Mutating a nanobody against a bacterial fimbrial protein

The target, a bacterial fimbrial protein: MNAMRKLNLAVCAVALSVISSTSYAAAGGTVTFNGKLIADTCQVDTASENITVTLPTLSIQSLAVAEAQDGSKDFEIKVLDCPATLTQVGAHFNAIDSSGVNPATGNLVNKAPTDAAGNVEVRLYNVDDSSQIRVGSTGNMVNIVKVGATPGTANLTYAGGYYATDATTPGEVNAKVEYVLAYN

The starting nanobody: QVQLQESGGGLVQAGGSLRLSCAVSGSLSDLSGVGWYRQAPGKQREFVASITSYGITGYRDSVKGRFTISRDNAKNTVYLQMNSLKPEDTAVYYCNANREYGEDYLIPVNYWGQGTQVTVSS

The site runs through the target's loops, helix and strands from Pro56 to Asp74, with a neighbouring patch around Tyr125, Val127, Ser130 and Ala159. The binder meets it with CDR2, CDR3 and part of its framework. Numbering is sequential along each chain and follows no antibody scheme. All structures and effects on binding are computational predictions, not measured in any experiment. Each step mutates the parent sequence, the best design so far.

1. The short version for threonine in place of Ile56 and phenylalanine in place of Tyr59: far worse predicted binding. In the parent, the binder's Ile56 nestles against target Ser72, Tyr125, Val127 and Ala159, while its Tyr59 backbone hydrogen-bonds to target Gln69. The variant cannot be placed reliably. Smaller, polar threonine probably suits that largely hydrophobic patch poorly, though the effects of these CDR2 mutations cannot be separated.

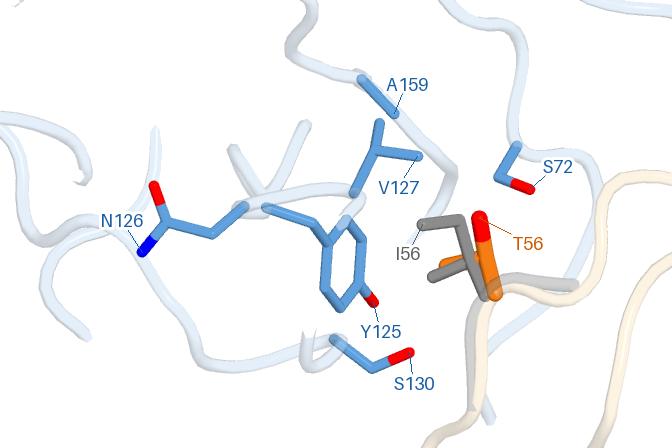
Threonine (orange) in place of Ile56 (gray), overlaid on the parent's pose, with target residues including Tyr125, Val127 and Ala159 in blue. Throughout, dashed lines are the polar contacts of just the one model drawn; a bond that most other predictions lack is treated as absent in the text.

2. With alanine in place of Thr57 and isoleucine in place of Tyr101, the interface is predicted to become stronger. In CDR2, Ala57 gives up a side-chain hydrogen bond to target Ser130 but keeps the backbone one. In CDR3, Ile101 retains the backbone pairing with target Thr57 and extends its packing to target Leu58 and Ser59. That broader fit may explain the gain, although either mutation could contribute. Both are carried forward.

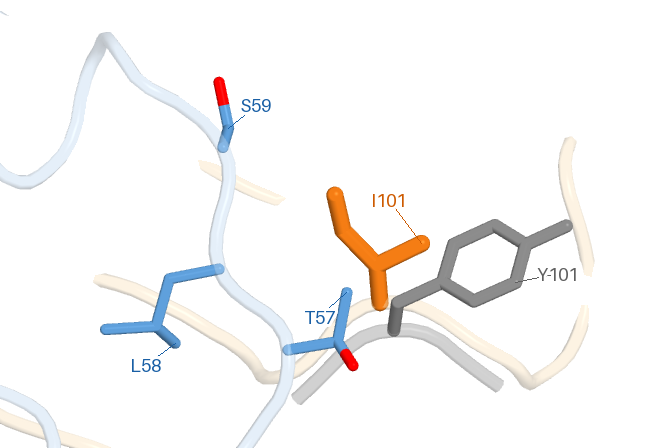
Isoleucine in place of Tyr101, beside target Thr57, Leu58 and Ser59.

3. After phenylalanine is put in place of Tyr59 and isoleucine in place of Arg99, predicted binding deteriorates. The binder's Phe59 keeps the backbone bond to target Gln69. In CDR3, Arg99 only grazes target Leu58, and isoleucine makes no lasting contact. These small differences do not explain the decline.

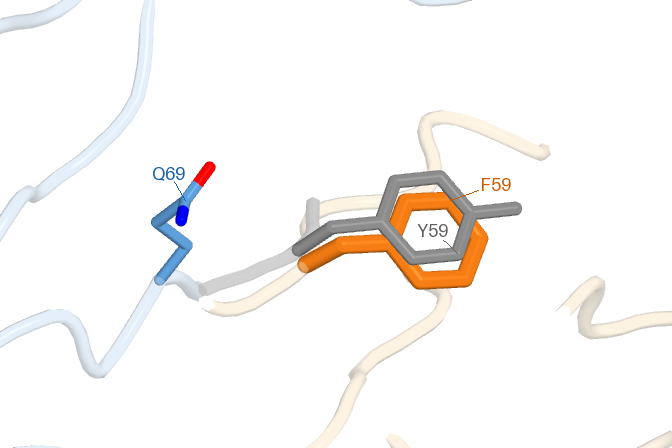
Phenylalanine in place of Tyr59, beside target Gln69.

4. Carrying aspartate in place of Ser32, the binder is expected to bind worse than the parent sequence. This CDR1 serine brushes target Leu58 and Asp70, and aspartate is similarly peripheral. Bringing a carboxylate near target Asp70 is plausibly unfavorable, enough to outweigh the new contacts between binder Glu100 and target Thr57.

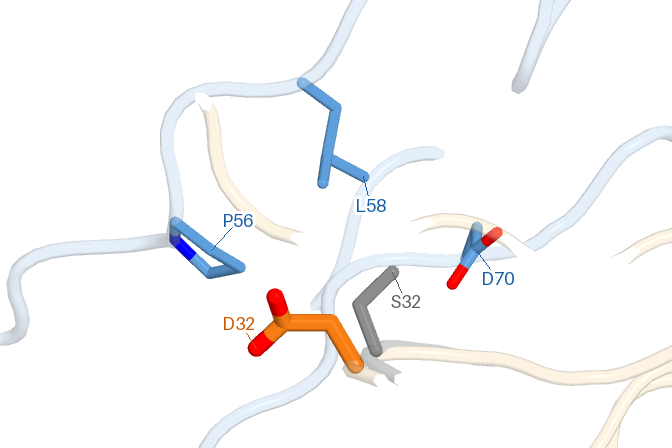
Aspartate in place of Ser32, near target Pro56, Leu58 and Asp70.

5. The binder receives histidine in place of Ser50 and threonine in place of Ala57, and the predicted outcome is a decline. In CDR2, His50 keeps serine's hydrogen bond to the target's Gln69 backbone and presses against Gln69 and Asp70, while the restored threonine regains its side-chain bond to target Ser130. However, binder Thr52 loses its packing against target Asp70, so the bulky ring may be disturbing its neighbours.

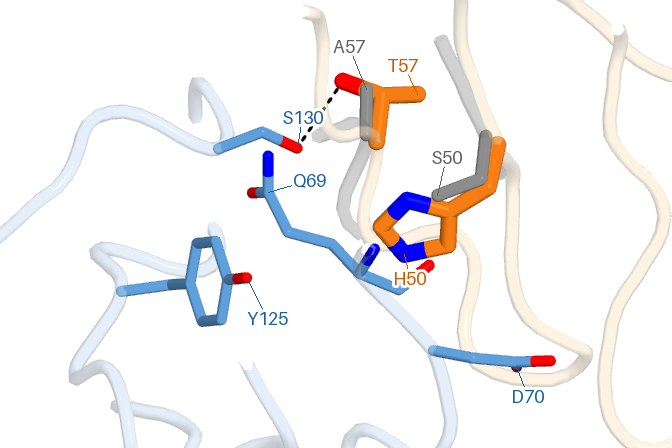
Histidine in place of Ser50 and threonine in place of Ala57, with target Gln69, Asp70 and Ser130.

6. For tyrosine in place of Thr52, tryptophan in place of Tyr54 and aspartate in place of Asn98, the short version is that binding is expected to be much worse. In the parent, Thr52 hydrogen-bonds to target Ser72, Tyr54 to target Lys73, and Asn98 to target Ser62 and Asp70. No dependable pose emerges for the variant. Crowding in CDR2 and a new CDR3 acid beside target Asp70 are both possible causes.

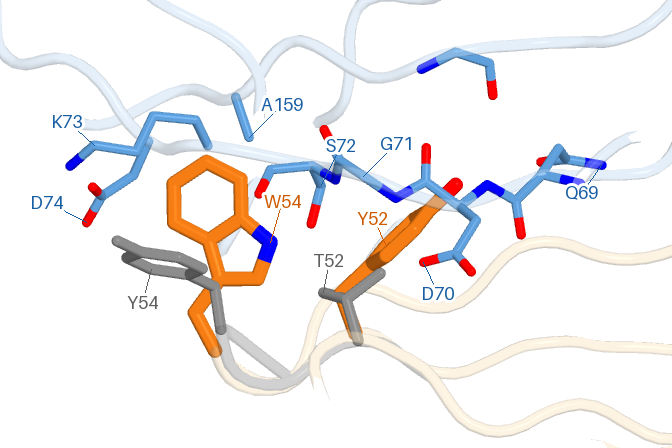
Tyrosine in place of Thr52 and tryptophan in place of Tyr54, overlaid on the parent's pose near target Gln69 through Asp74.

7. With serine in place of Gly33, the modelled interface becomes stronger. Glycine, in CDR1, scarcely reaches target Asp70, whereas serine hydrogen-bonds to it, as binder Ser32 now does too. The binder's Asn98 releases that aspartate, and its Asn110 gains a bond to target Ser62. A small neutral donor seems well matched to the carboxylate, and this mutation joins the parent sequence.

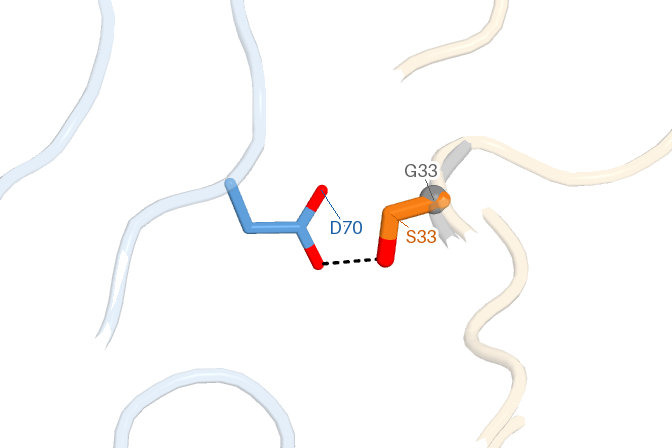
Serine in place of Gly33, beside target Asp70.

8. After serine is put in place of both Thr52 and Tyr54, computed binding deteriorates sharply. The binder's Ser52 still hydrogen-bonds to target Ser72 but loses threonine's packing there and on target Asp70. Its Ser54 hardly touches the target, whereas tyrosine bonds to target Lys73 and lies against Lys73 and Asp74. The binder's Ser32 also loses its bond and Ile101 packs less widely, suggesting a loosening beyond CDR2.

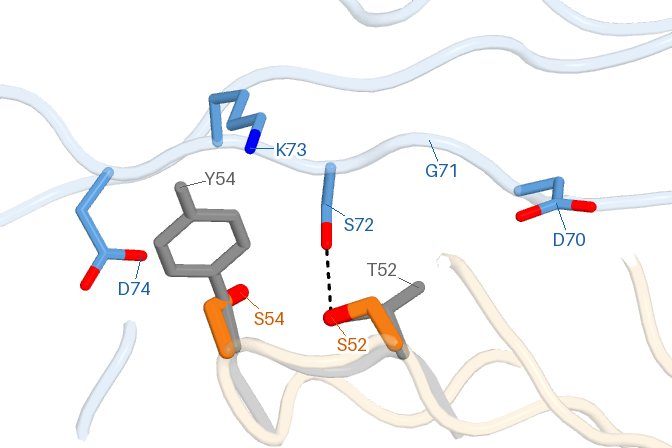
Serines in place of Thr52 and Tyr54, with target Asp70 through Asp74.

9. Carrying serine in place of both Thr52 and Tyr54, plus leucine in place of Ile101, the binder is predicted to bind like the parent sequence, which is retained. Only the leucine distinguishes this from step 8, yet it keeps just the backbone pairing and packing with target Thr57. The binder's Ser54, though, now hydrogen-bonds to the backbone and side chain of target Ser72. That may compensate for the missing ring, but the contacts do not show how leucine brings it about.

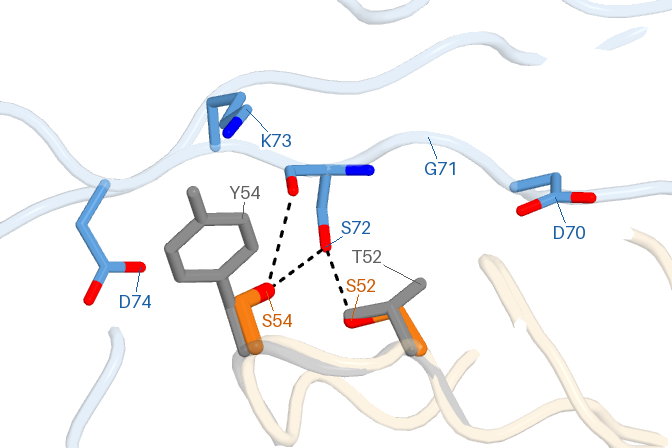
Serines in place of Thr52 and Tyr54, near target Asp70, Ser72 and Lys73.

10. The binder takes threonine in place of Ser32, arginine in place of Ser33 and proline in place of Ile101, and the predicted outcome is a steep decline. Its Arg33 forms a salt bridge with target Asp70, but Thr32 loses serine's bond to that residue. Proline has no amide hydrogen, and the backbone pairing with target Thr57 disappears. Packing by CDR2 also thins. These losses probably outweigh the salt bridge, though no single mutation can be blamed.

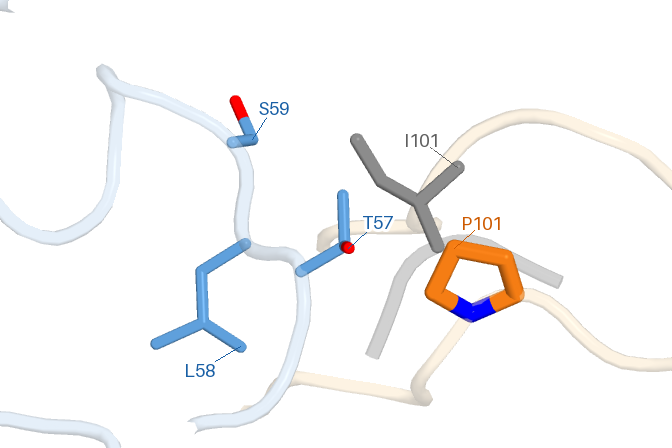
Proline in place of Ile101, beside target Thr57, Leu58 and Ser59.

11. The short version for lysine in place of Tyr54: predicted binding is far worse. The tyrosine rests against target Lys73 and Asp74, while the lysine variant has no trustworthy pose. Losing the ring is probably not the whole story, since serine is accommodated in step 9. Repulsion from target Lys73 is a reasonable inference.

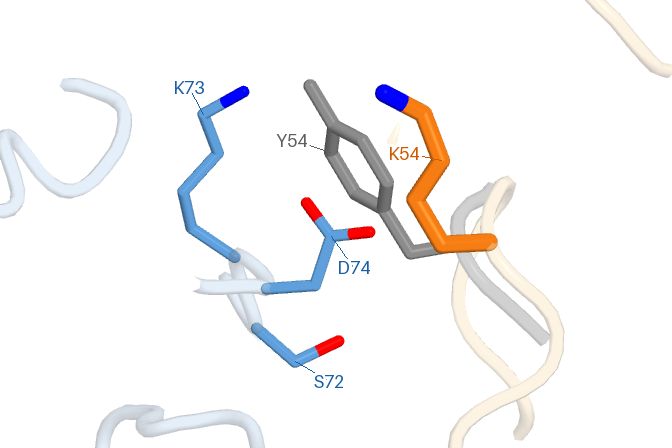
Lysine in place of Tyr54, overlaid on the parent's pose beside target Ser72, Lys73 and Asp74.

12. With aspartate in place of Glu103, the interface is expected to become neither stronger nor weaker. Neither acid makes a persistent target contact from this CDR3 position, so shortening the side chain presumably disturbs little. The parent sequence stays.

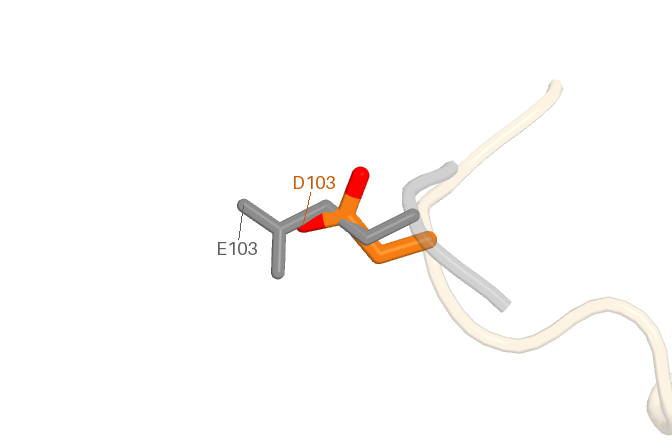
Aspartate in place of Glu103, with no target residue close enough to draw.

13. After serine is put in place of Tyr54, arginine in place of Ala57 and asparagine in place of Val109, predicted binding improves. The binder's Ser54 trades tyrosine's contacts for hydrogen bonds to the backbone and side chain of target Ser72. Its Arg57 keeps the backbone bond to target Ser130, and the long side chain donates another to the backbone of target Asp129. In CDR3, Asn109, like valine, only skims target Ser59. The new CDR2 bonds are the likeliest explanation, but no mutation is isolated. All three are carried forward.

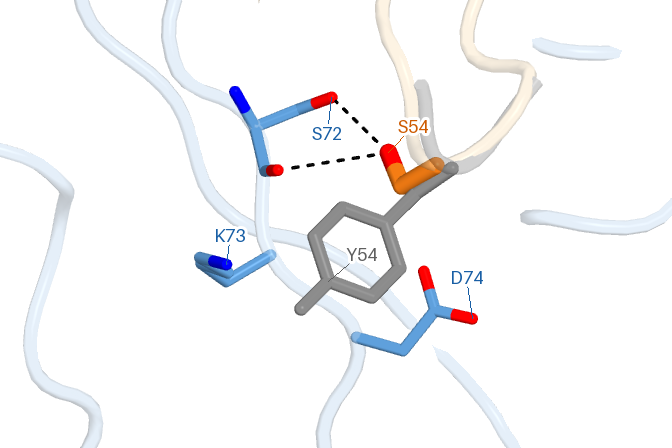
Serine in place of Tyr54, beside target Ser72, Lys73 and Asp74.

14. Carrying aspartate in place of Ser33, leucine in place of Tyr59 and arginine in place of Asn110, the binder is predicted to bind far worse than the parent sequence. Its Asp33 replaces a hydrogen bond to target Asp70 with a nearby like charge, while Leu59 preserves the backbone bond to target Gln69. In CDR3, Arg110 swaps a bond to target Ser62 for one to the target's Gln61 backbone. Binder Lys64 also approaches target Arg123. Repulsion, especially between the aspartates, is the main suspect.

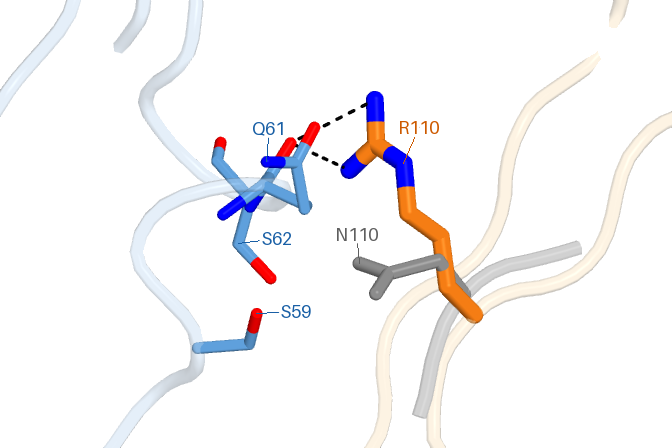
Arginine in place of Asn110, with target Ser59, Gln61 and Ser62.

15. The binder receives glycine in place of Asn110, and the computed outcome is essentially no change. Packing against target Gln61 and the hydrogen bond to target Ser62 both vanish, while binder Asn109 settles against target Ser59. Either that compensates or the lost contacts are worth little. The parent keeps its asparagine.

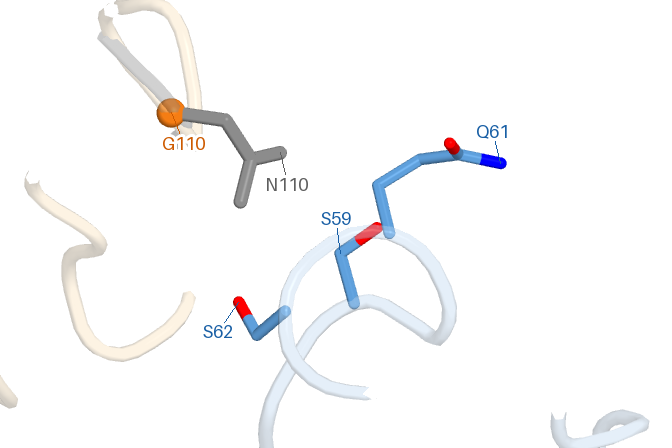
Glycine in place of Asn110, with target Ser59, Gln61 and Ser62.

16. For phenylalanine in place of Ile101 and leucine in place of Asn109, the short version is essentially no change in predicted binding. The binder's Phe101 holds the backbone pairing and packing with target Thr57 but loses target Leu58, while its Leu109 gains packing against target Ser59. The binder's Asn98 switches its hydrogen bond from target Ser62 to Asp70. These exchanges may cancel, and neither mutation is kept.

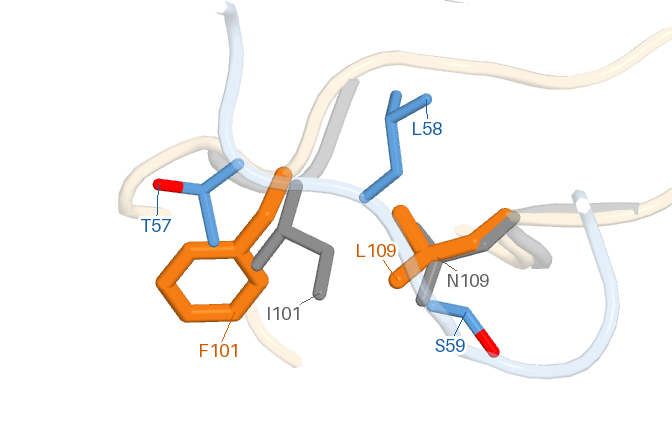
Phenylalanine in place of Ile101 and leucine in place of Asn109, with target Thr57, Leu58 and Ser59.

The best design comes from step 13 and carries Ser33, Ser54, Arg57, Ile101 and Asn109. Its interface is modelled with confidence, and it is predicted to bind far better than the starting nanobody.

Its sequence: QVQLQESGGGLVQAGGSLRLSCAVSGSLSDLSSVGWYRQAPGKQREFVASITSSGIRGYRDSVKGRFTISRDNAKNTVYLQMNSLKPEDTAVYYCNANREIGEDYLIPNNYWGQGTQVTVSS

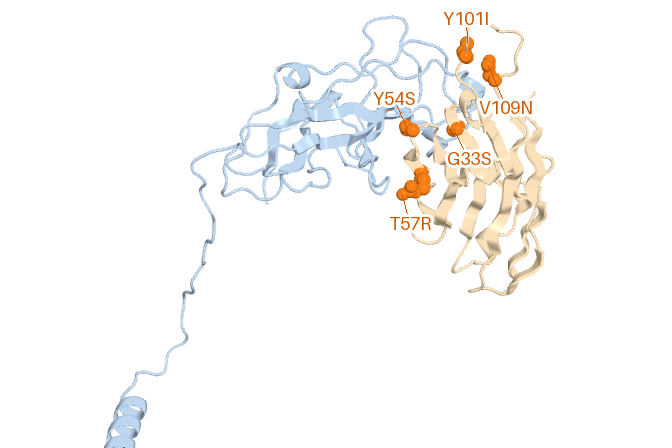
The final complex, with the target pale blue, the binder pale orange and side chains that differ from the start as orange spheres.

The predictions favor small, neutral hydrogen-bond donors at binder positions 32 and 33, facing target Asp70, with serine at 33 the only gain traced to a single mutation. In CDR2 they favor compact Ser50 and Thr52, along with hydrophobic Ile56 against target Tyr125, Val127 and Ala159. Position 54 appears to need a well-placed hydroxyl, from tyrosine reaching target Lys73 or from serine when it engages target Ser72. Arginine at 57, reaching the target's Asp129 backbone, belongs to the best combination.

In CDR3, the models favor a residue at 101 that pairs its backbone with target Thr57 and offers a hydrophobic side chain such as isoleucine. Binder Asn98 bonds to target Ser62, while positions 103, 109 and 110 seem more tolerant. The framework's Tyr37, Phe47 and Arg60 hold target Val65, Glu67 and Ala68, although no step tests them.

The predictions argue against binder acids near target Asp70, lysine at 54, proline at 101, bulky rings at 50 or 52, and a small polar residue at 56. Of these warnings, only aspartate at 32 and lysine at 54 rest on single mutations, and the others are inferred from combinations.